The target is a STAS domain-containing protein from Pseudomonadota.

Target sequence: MTQNEGNLRVIRQTNQNIVIMEGMLDHEFARSLVPLAEKLTPPIIFDASRVSLITAAGSRVLLAFYQHFGVKPVLLNASPNILDVLKLTGTINYITLANDQPSLLGSTAK

Starting nanobody, numbered sequentially along the chain: QVQLQESGGGLVQPGGSLRLSCTASESIDSFLSMGWYRQISGKERELVARIRIADDDTDYSDSVKGRFTITRDNTKNTVYLQMNSLKRGDTAVYYCNAYRIEDRIQEDIWGQGTQVTVSS

Folding the sequences together gives this model.
């Protein structure tokens, strides 16, 4: 019954590293992300589509990636509650937000 | 520019099956995700199914879960939507979408749409 508190997987795609995150991005999960700063190079996309919640400690690790590389990491598909924490902690200013759910009326071919 | 070509739409009876195909003009490994949307007449376009290219994680709207399956074949640069147990309410134009981030630019690419009509 214990939920996986956090899980990550790193996959290389054509031009970028994708860090797939699942579960709760808390202090313990955030510690597992720290070694990636030594192993990866930008661009780095953190896919949050399966992240249920983030703590303040979790948000600070995303800031640390910015501080380490000097390039804003991308946070893909974060839910509204995650965005609220990022705003509250100020971390939102040091990441690039992305969402693969397009605007349906404004996305037709030109 | 990347183009998406849909095929496989048509007329089918309730309870029948169709398979839609969406072929990209270049390797789909450059995309973060691909998916299918549909527009039922008089309604907004809605998500049907989406696949994360990196690991094949999928997401389905509640109205199609258990009936529709999204898959991909990288060797053909193609994503498929297998539609089973079709209902009259599935009648719509189905659109393929692909999403990527390239040089910090987020891109949504759409196909032209293919009509699916479920009618007896």
């Amino acid at each position: 019954m214990t939920q996986n508190e956090g899980n990550l997987r790193v996959i290389r795609q054509t031009n970028q590293n994708i860090v797939i995150m699942e579960g709760m991005l808390d202090h313990e999960f955030a510690r597992s992300l720290v070694p990636l700063a030594e192993k990866l190079t930008p661009p780095i996309i953190f896919d949050a589509s399966r992240v249920s919640l983030i703590t303040a400690a979790g948000s600070r690790v995303l800031l640390a990636f910015y501080q380490h590389f000097g390039v804003k990491p991308v946070l893909l598909n974060a839910s509204p509650n995650i965005l609220d924490v990022l705003k509250l902690t100020g971390t939102i200013n040091y990441i690039t937000l992305a969402n693969d759910q397009p605007s349906l009326l404004g996305s037709t071919a030109k | 520019q990347v183009q998406l070509q849909e095929s496989g739409g048509g007329l089918v009876q309730p309870g029948g099956s169709l398979r839609l195909s969406c072929t990209a003009s270049e390797s789909i490994d450059s995309f973060l995700s691909m998916g299918w949307y549909r527009q039922i007449s008089g309604k907004e376009r809605e998500l049907v199914a989406r696949i994360r290219i990196a690991d094949d994680d999928t997401d389905y709207s509640d109205s199609v879960k258990g009936r529709f399956t999204i898959t991909r074949d990288n060797t053909k640069n193609t994503v498929y939507l297998q539609m089973n147990s079709l209902k009259r309410g599935d009648t719509a134009v189905y659109y393929c979408n692909a999403y990527r981030i390239e040089d910090r630019i987020q891109e949504d690419i759409w196909g032209q749409g293919t009509q699916v009509t479920v009618s007896s």

All structures and binding effects described here are computed, and none has been tested experimentally.

What does Q106->Y do to the starting design, the first baseline? Binder Q106, in CDR3, hydrogen bonds to the backbone of target L97 and rests against A98.

Result: The calculation strongly disfavors it and finds no reliable binding pose. A bulky ring probably cannot reproduce the fit of the slender amide beside the target backbone. The baseline stays.

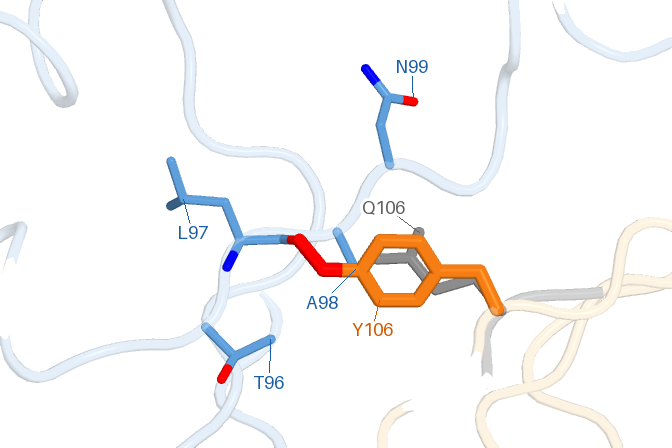
Q106->Y beside target T96, L97, A98 and N99, with the old side chain gray, the new one orange and target residues blue. Throughout, dashed lines are the polar contacts of just the one model drawn; a bond that most other predictions lack is treated as absent in the text.

How does S30->R fare? Binder S30 lies in CDR1 and has no consistent contact with the target.

Result: The predicted effect is neutral, although the pose shifts. Arginine finds no lasting partner either, which may explain why its added length and charge bring nothing. The swap is not kept.

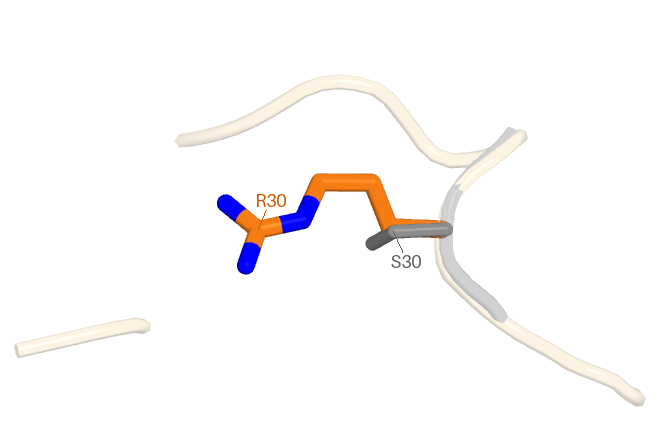
S30->R with the two binders superimposed and no target residue near enough to draw.

What follows from L32->I + R104->N? Binder L32, in CDR1, lies against target I45, while R104, in CDR3, only grazes V71.

Result: The modelled interaction gets stronger, and this design becomes the baseline. In a shifted pose, I32 meets both target I45 and L76, and N104 brushes V74 and T96. Isoleucine may fit this hydrophobic patch better, or a smaller, neutral residue may suit position 104. Neither swap can be credited alone.

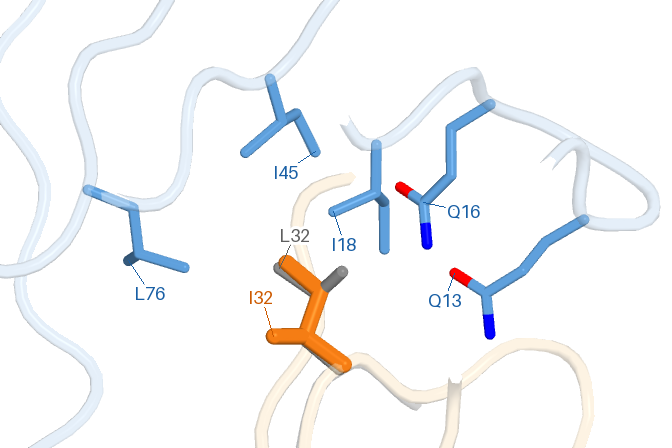
L32->I among target Q13, Q16, I18, I45 and L76.

What happens with I32->V + R52->D? Binder I32 touches target I45 and L76. R52, in CDR2, forms a salt bridge with target D47, hydrogen bonds to S49 and lies against I20, though it is also near the positive R9.

Result: The predicted effect is negative, so the baseline holds. The nanobody sits differently, with V32 lacking a regular contact and D52 just reaching target K110. Placing an acid where arginine paired with D47 is a plausible cause, though this design cannot separate the swaps.

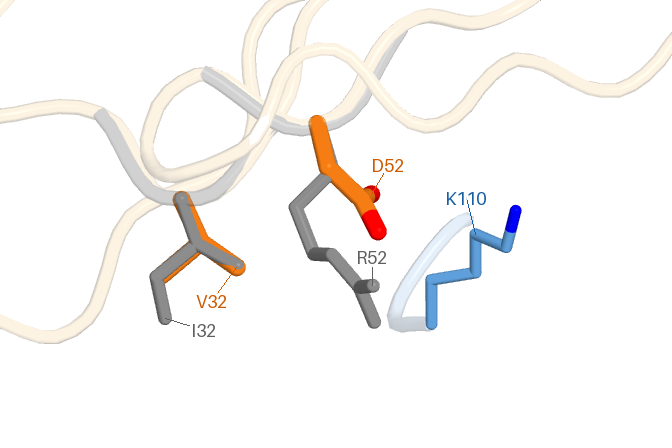
R52->D + I32->V with the binders superimposed and target K110 drawn.

How does the model respond to T58->L? Binder T58, in CDR2, hydrogen bonds through its backbone to target R50.

Result: The modelled interaction gets weaker, and T58 is retained. The pose changes and L58 has no persistent contact. Leucine has the same backbone groups, so the contacts alone do not explain the loss. Threonine's branched side chain may help hold the local backbone shape.

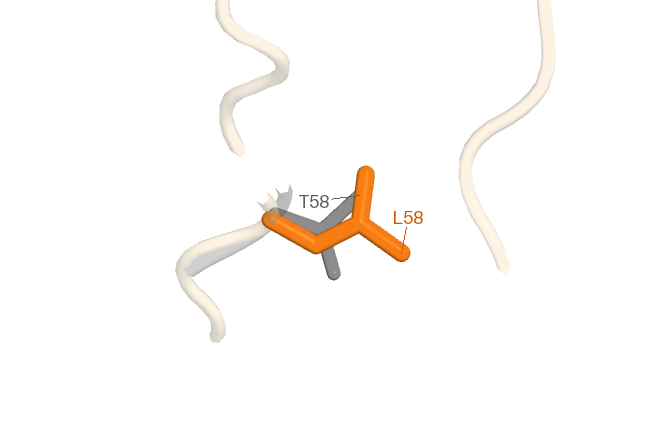
T58->L with the binders superimposed and no target residue within drawing range.

Where does I32->N + I53->N lead? Binder I32 sits on target I45 and L76, and I53, in CDR2, makes glancing contact with Q13.

Result: This pair is disfavored by the calculation and is dropped. The binder takes another pose in which neither asparagine holds on to the target. A polar amide is probably a poor partner for I45 and L76, but the swap at 53 may contribute too.

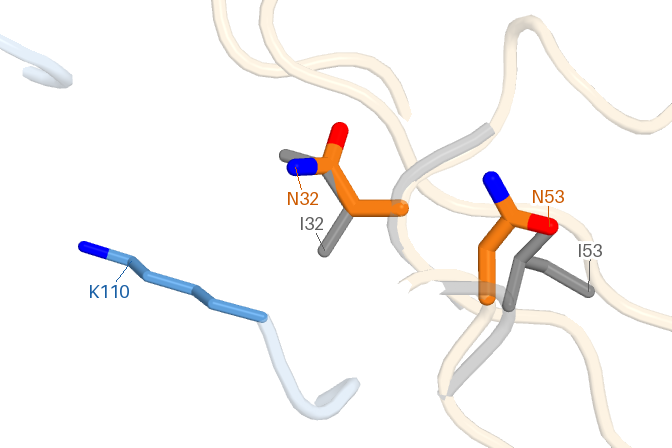
I32->N + I53->N with the binders superimposed and target K110 shown.

What is the effect of I32->K + I101->L? Binder I32 covers target I45 and L76, while I101, in CDR3, lightly touches Q16, I45, V74 and A98.

Result: Predicted binding weakens, leaving the baseline unchanged. Neither new residue keeps a contact in the altered pose. Burying lysine's charge against hydrophobic side chains would be costly, which makes it the likelier cause, although the swap at 101 is not tested alone.

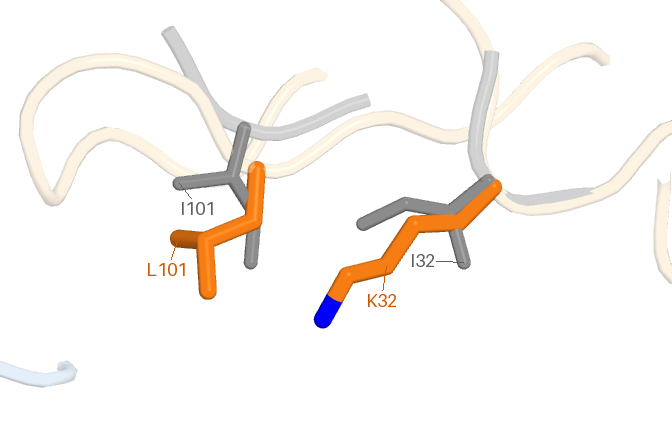
I32->K + I101->L with the binders superimposed and no target residue close enough to show.

How does R50->G + Y99->L turn out? Binder R50, in CDR2, forms a salt bridge with target D100 and hydrogen bonds to its backbone. Binder Y99, in CDR3, lies across target L76, N99 and D100.

Result: The predicted effect is strongly negative, with no dependable pose, and both swaps are discarded. Glycine removes the charge and leucine removes the broad ring, so the design probably loses two supports around target D100 at once.

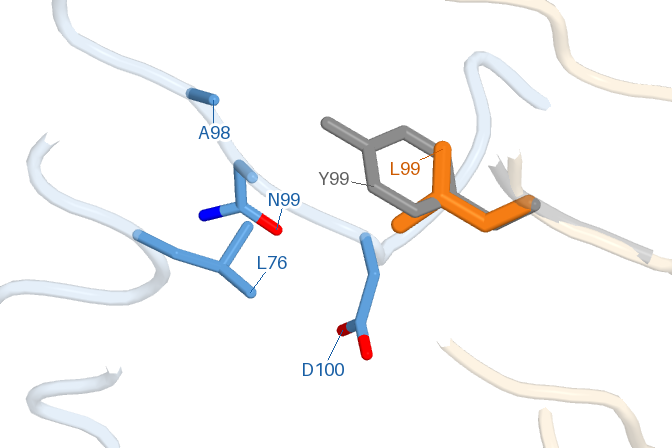
Y99->L, laid onto the baseline pose, near target L76, A98, N99 and D100.

What comes of D55->V + Y99->D? Binder D55, in CDR2, makes a salt bridge with target R9 and touches I20. Binder Y99 rests on target L76, N99 and D100.

Result: The modelled interaction gets much weaker, and the baseline stands. The nanobody is placed differently, and neither new residue engages the target consistently. Valine cannot pair with R9, and aspartate at 99 would face the like charge of D100. Either could account for the loss.

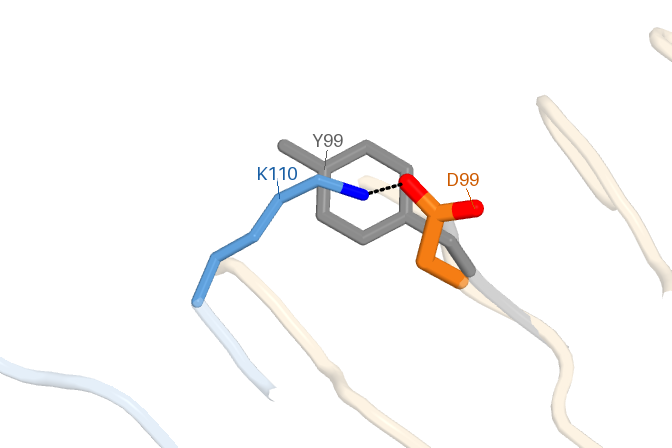
Y99->D with the binders superimposed and target K110 drawn.

What does R52->N do on its own? Binder R52 pairs with target D47, hydrogen bonds to S49 and leans on I20, with R9 close by.

Result: The calculation disfavors the swap, so arginine stays. The pose changes and N52 has no stable partner. Asparagine removes any repulsion from target R9, but it probably lacks the reach and charge that hold D47.

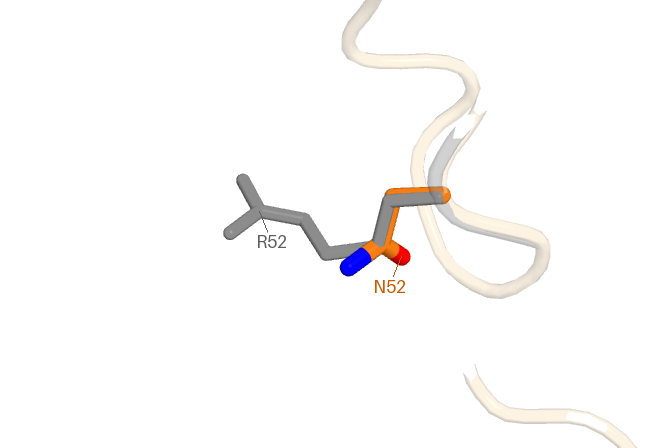
R52->N with the binders superimposed and no target residue near enough to appear.

How does R50->K compare with the baseline? Binder R50 engages target D100 through a salt bridge and a hydrogen bond to its backbone.

Result: The predicted effect is positive, and K50 joins the baseline. Lysine keeps the salt bridge and nestles against D100, but lacks the backbone hydrogen bond. The contacts do not fully explain the gain. A slimmer cation may simply fit this space more easily.

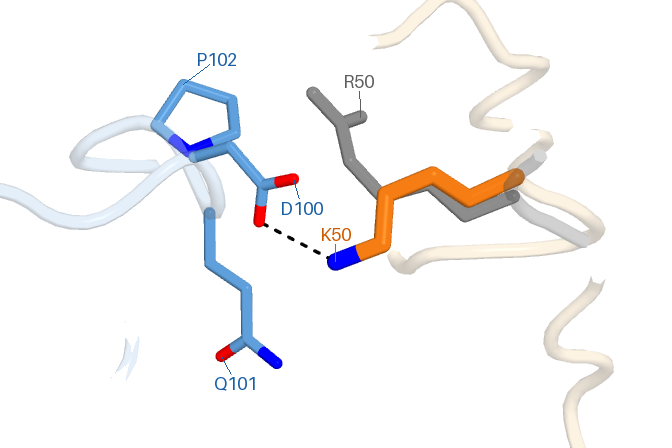
R50->K beside target D100, Q101 and P102.

What happens with I53->F + Q106->V? Binder I53 skims target Q13. Q106 touches target A98 and hydrogen bonds to the backbone at L97 and N99.

Result: The modelled interaction gets weaker, and neither swap is carried forward. F53 still only skims Q13, while V106 keeps A98 but cannot make the hydrogen bonds. Binder K50 and Y99 gain backbone hydrogen bonds to the target, and Y99 reaches A98, but I32 loses I45 and L76 and R52 fits less closely against D47. Losing the amide may matter, as with Q106->Y, though the phenylalanine could share responsibility.

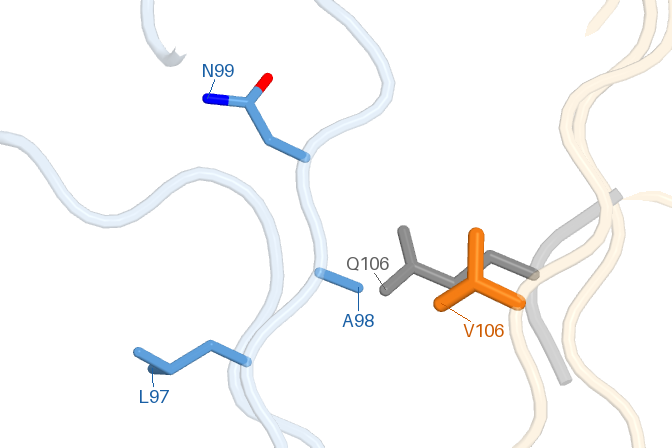
Q106->V next to target L97, A98 and N99.

What does D108->F change? Binder D108, in CDR3, lies against target P102.

Result: It is favored by the calculation and enters the baseline. F108 spreads over target D100, P102 and A109. The ring probably offers proline a better nonpolar surface, and the swap also removes a negative charge near D100. The gain comes even though binder I32 loses L76 and Q106 loses its hydrogen bond to L97.

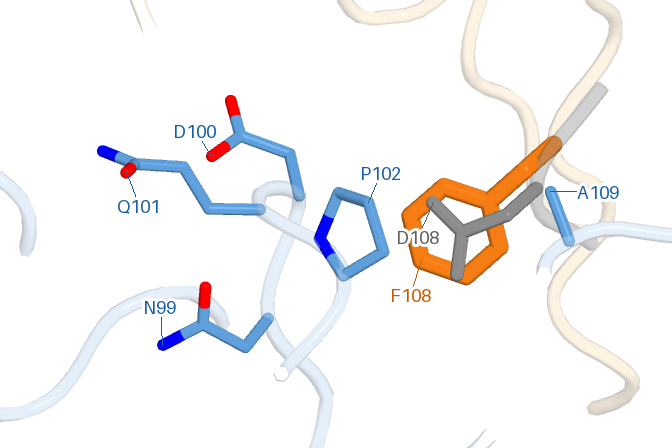
D108->F among target N99, D100, Q101, P102 and A109.

How does R52->E fare? In this baseline, binder R52 bridges to target D47 and contacts I20, with R9 nearby.

Result: The predicted effect is strongly negative, and R52 is kept. E52 finds no steady partner, and the binder adopts another pose. Although an acid might seem suited to target R9, this result, together with the aspartate and asparagine designs, suggests that pairing with D47 matters more.

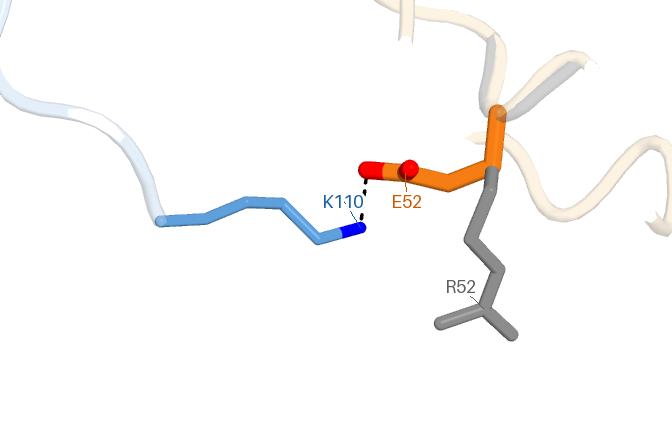
R52->E with the binders superimposed and target K110 shown.

What follows from D29->I + D55->E? Binder D29, in CDR1, is at the fringe of target Q13 and T14. D55 forms a salt bridge with target R9 and sits against I20.

Result: The calculation heavily disfavors the pair and yields no trustworthy pose, so the baseline remains. Glutamate preserves the charge, but its extra length may spoil the fit at R9. Isoleucine at 29 could instead disturb CDR1, and the two explanations cannot be separated.

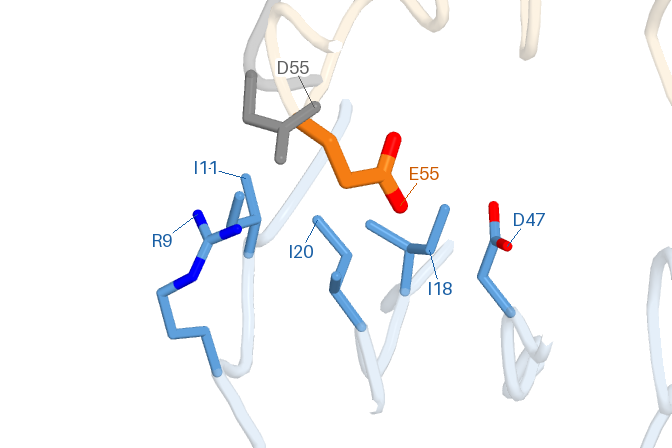
D55->E, laid onto the baseline pose, near target R9, I11, I18, I20 and D47.

What does I32->V do by itself? Binder I32 now rests on target I45.

Result: The modelled interaction is essentially unchanged, and I32 stays. Valine only grazes target Q16, I45 and L76. Meanwhile binder I101 and N104 settle against V74, and N104 hydrogen bonds to the backbone of K72, perhaps compensating. This tolerance points to R52->D as the main problem in the earlier pair, although the baseline has since changed.

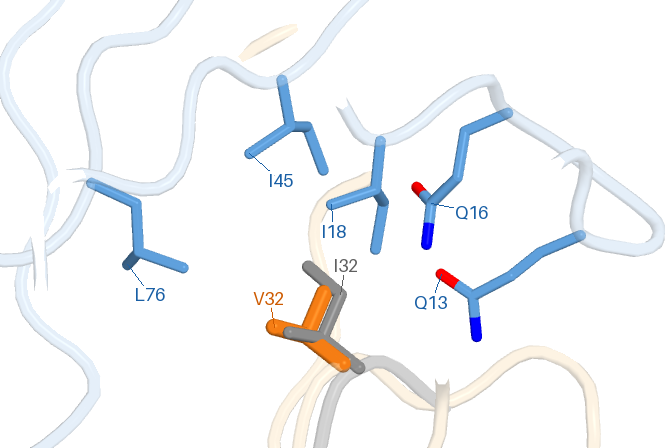
I32->V among target Q13, Q16, I18, I45 and L76.

Where does R52->P + E102->D lead? Binder R52 contacts target I20 and pairs with D47. Binder E102, in CDR3, just brushes target N15.

Result: Predicted binding falls sharply, no convincing pose emerges, and the pair is set aside. Proline removes the salt bridge and may distort CDR2. Given the other swaps at 52, it is a likelier cause than shortening a peripheral acid, though neither is isolated here.

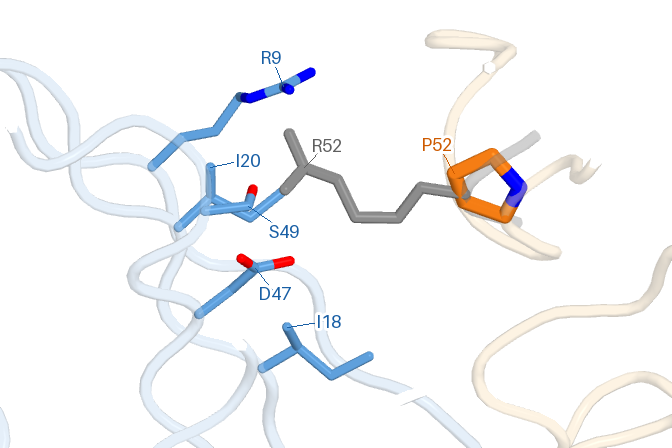
R52->P near target R9, I18, I20, D47 and S49.

What is the effect of F108->W? Binder F108 lies over target D100, P102 and A109.

Result: The calculation rates the two about equally, and F108 is retained. Tryptophan keeps P102, reaches L105 and hydrogen bonds to the backbone of D100, but gives up A109. These changes may offset each other, suggesting that either ring suits the site.

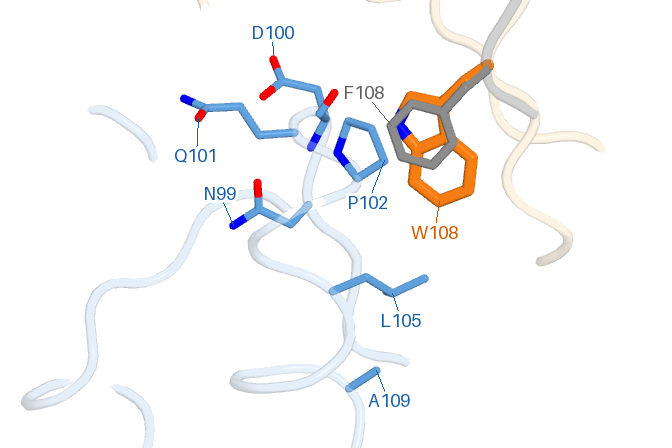
F108->W beside target N99, D100, Q101, P102, L105 and A109.

The best design overall carries L32->I + R50->K + R104->N + D108->F. It has a confidently modelled interface and is predicted to be far better than the start.

Final sequence: QVQLQESGGGLVQPGGSLRLSCTASESIDSFISMGWYRQISGKERELVAKIRIADDDTDYSDSVKGRFTITRDNTKNTVYLQMNSLKRGDTAVYYCNAYRIEDNIQEFIWGQGTQVTVSS

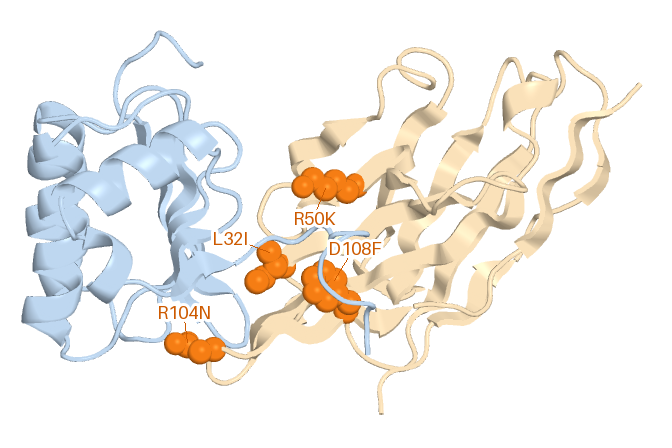
The final complex, with the target pale blue, the binder pale orange and side chains that differ from the start as orange spheres.

The predictions favor a binder that matches the target's charges and covers its nonpolar patches. Target D47 calls for arginine at binder position 52, and target D100 for a positive residue at 50, with lysine preferred. Binder D55 and D57 supply acids for target R9 and R50, though D57 is never varied and D55 changes only in pairs. Target P102 suits phenylalanine or tryptophan at binder position 108, alongside framework Y37 and W110. Near target I45, binder position 32 accepts isoleucine or valine.

The calculations also favor keeping binder T58, the Y99 ring over target L76, N99 and D100, and the Q106 amide beside the target backbone. The swaps to avoid are an acid or short neutral residue at 52, tyrosine at 106 and leucine at 58. On the less direct evidence of paired swaps, it is also best to avoid polar or charged residues at 32, and the loss of the charge at 50 or the ring at 99.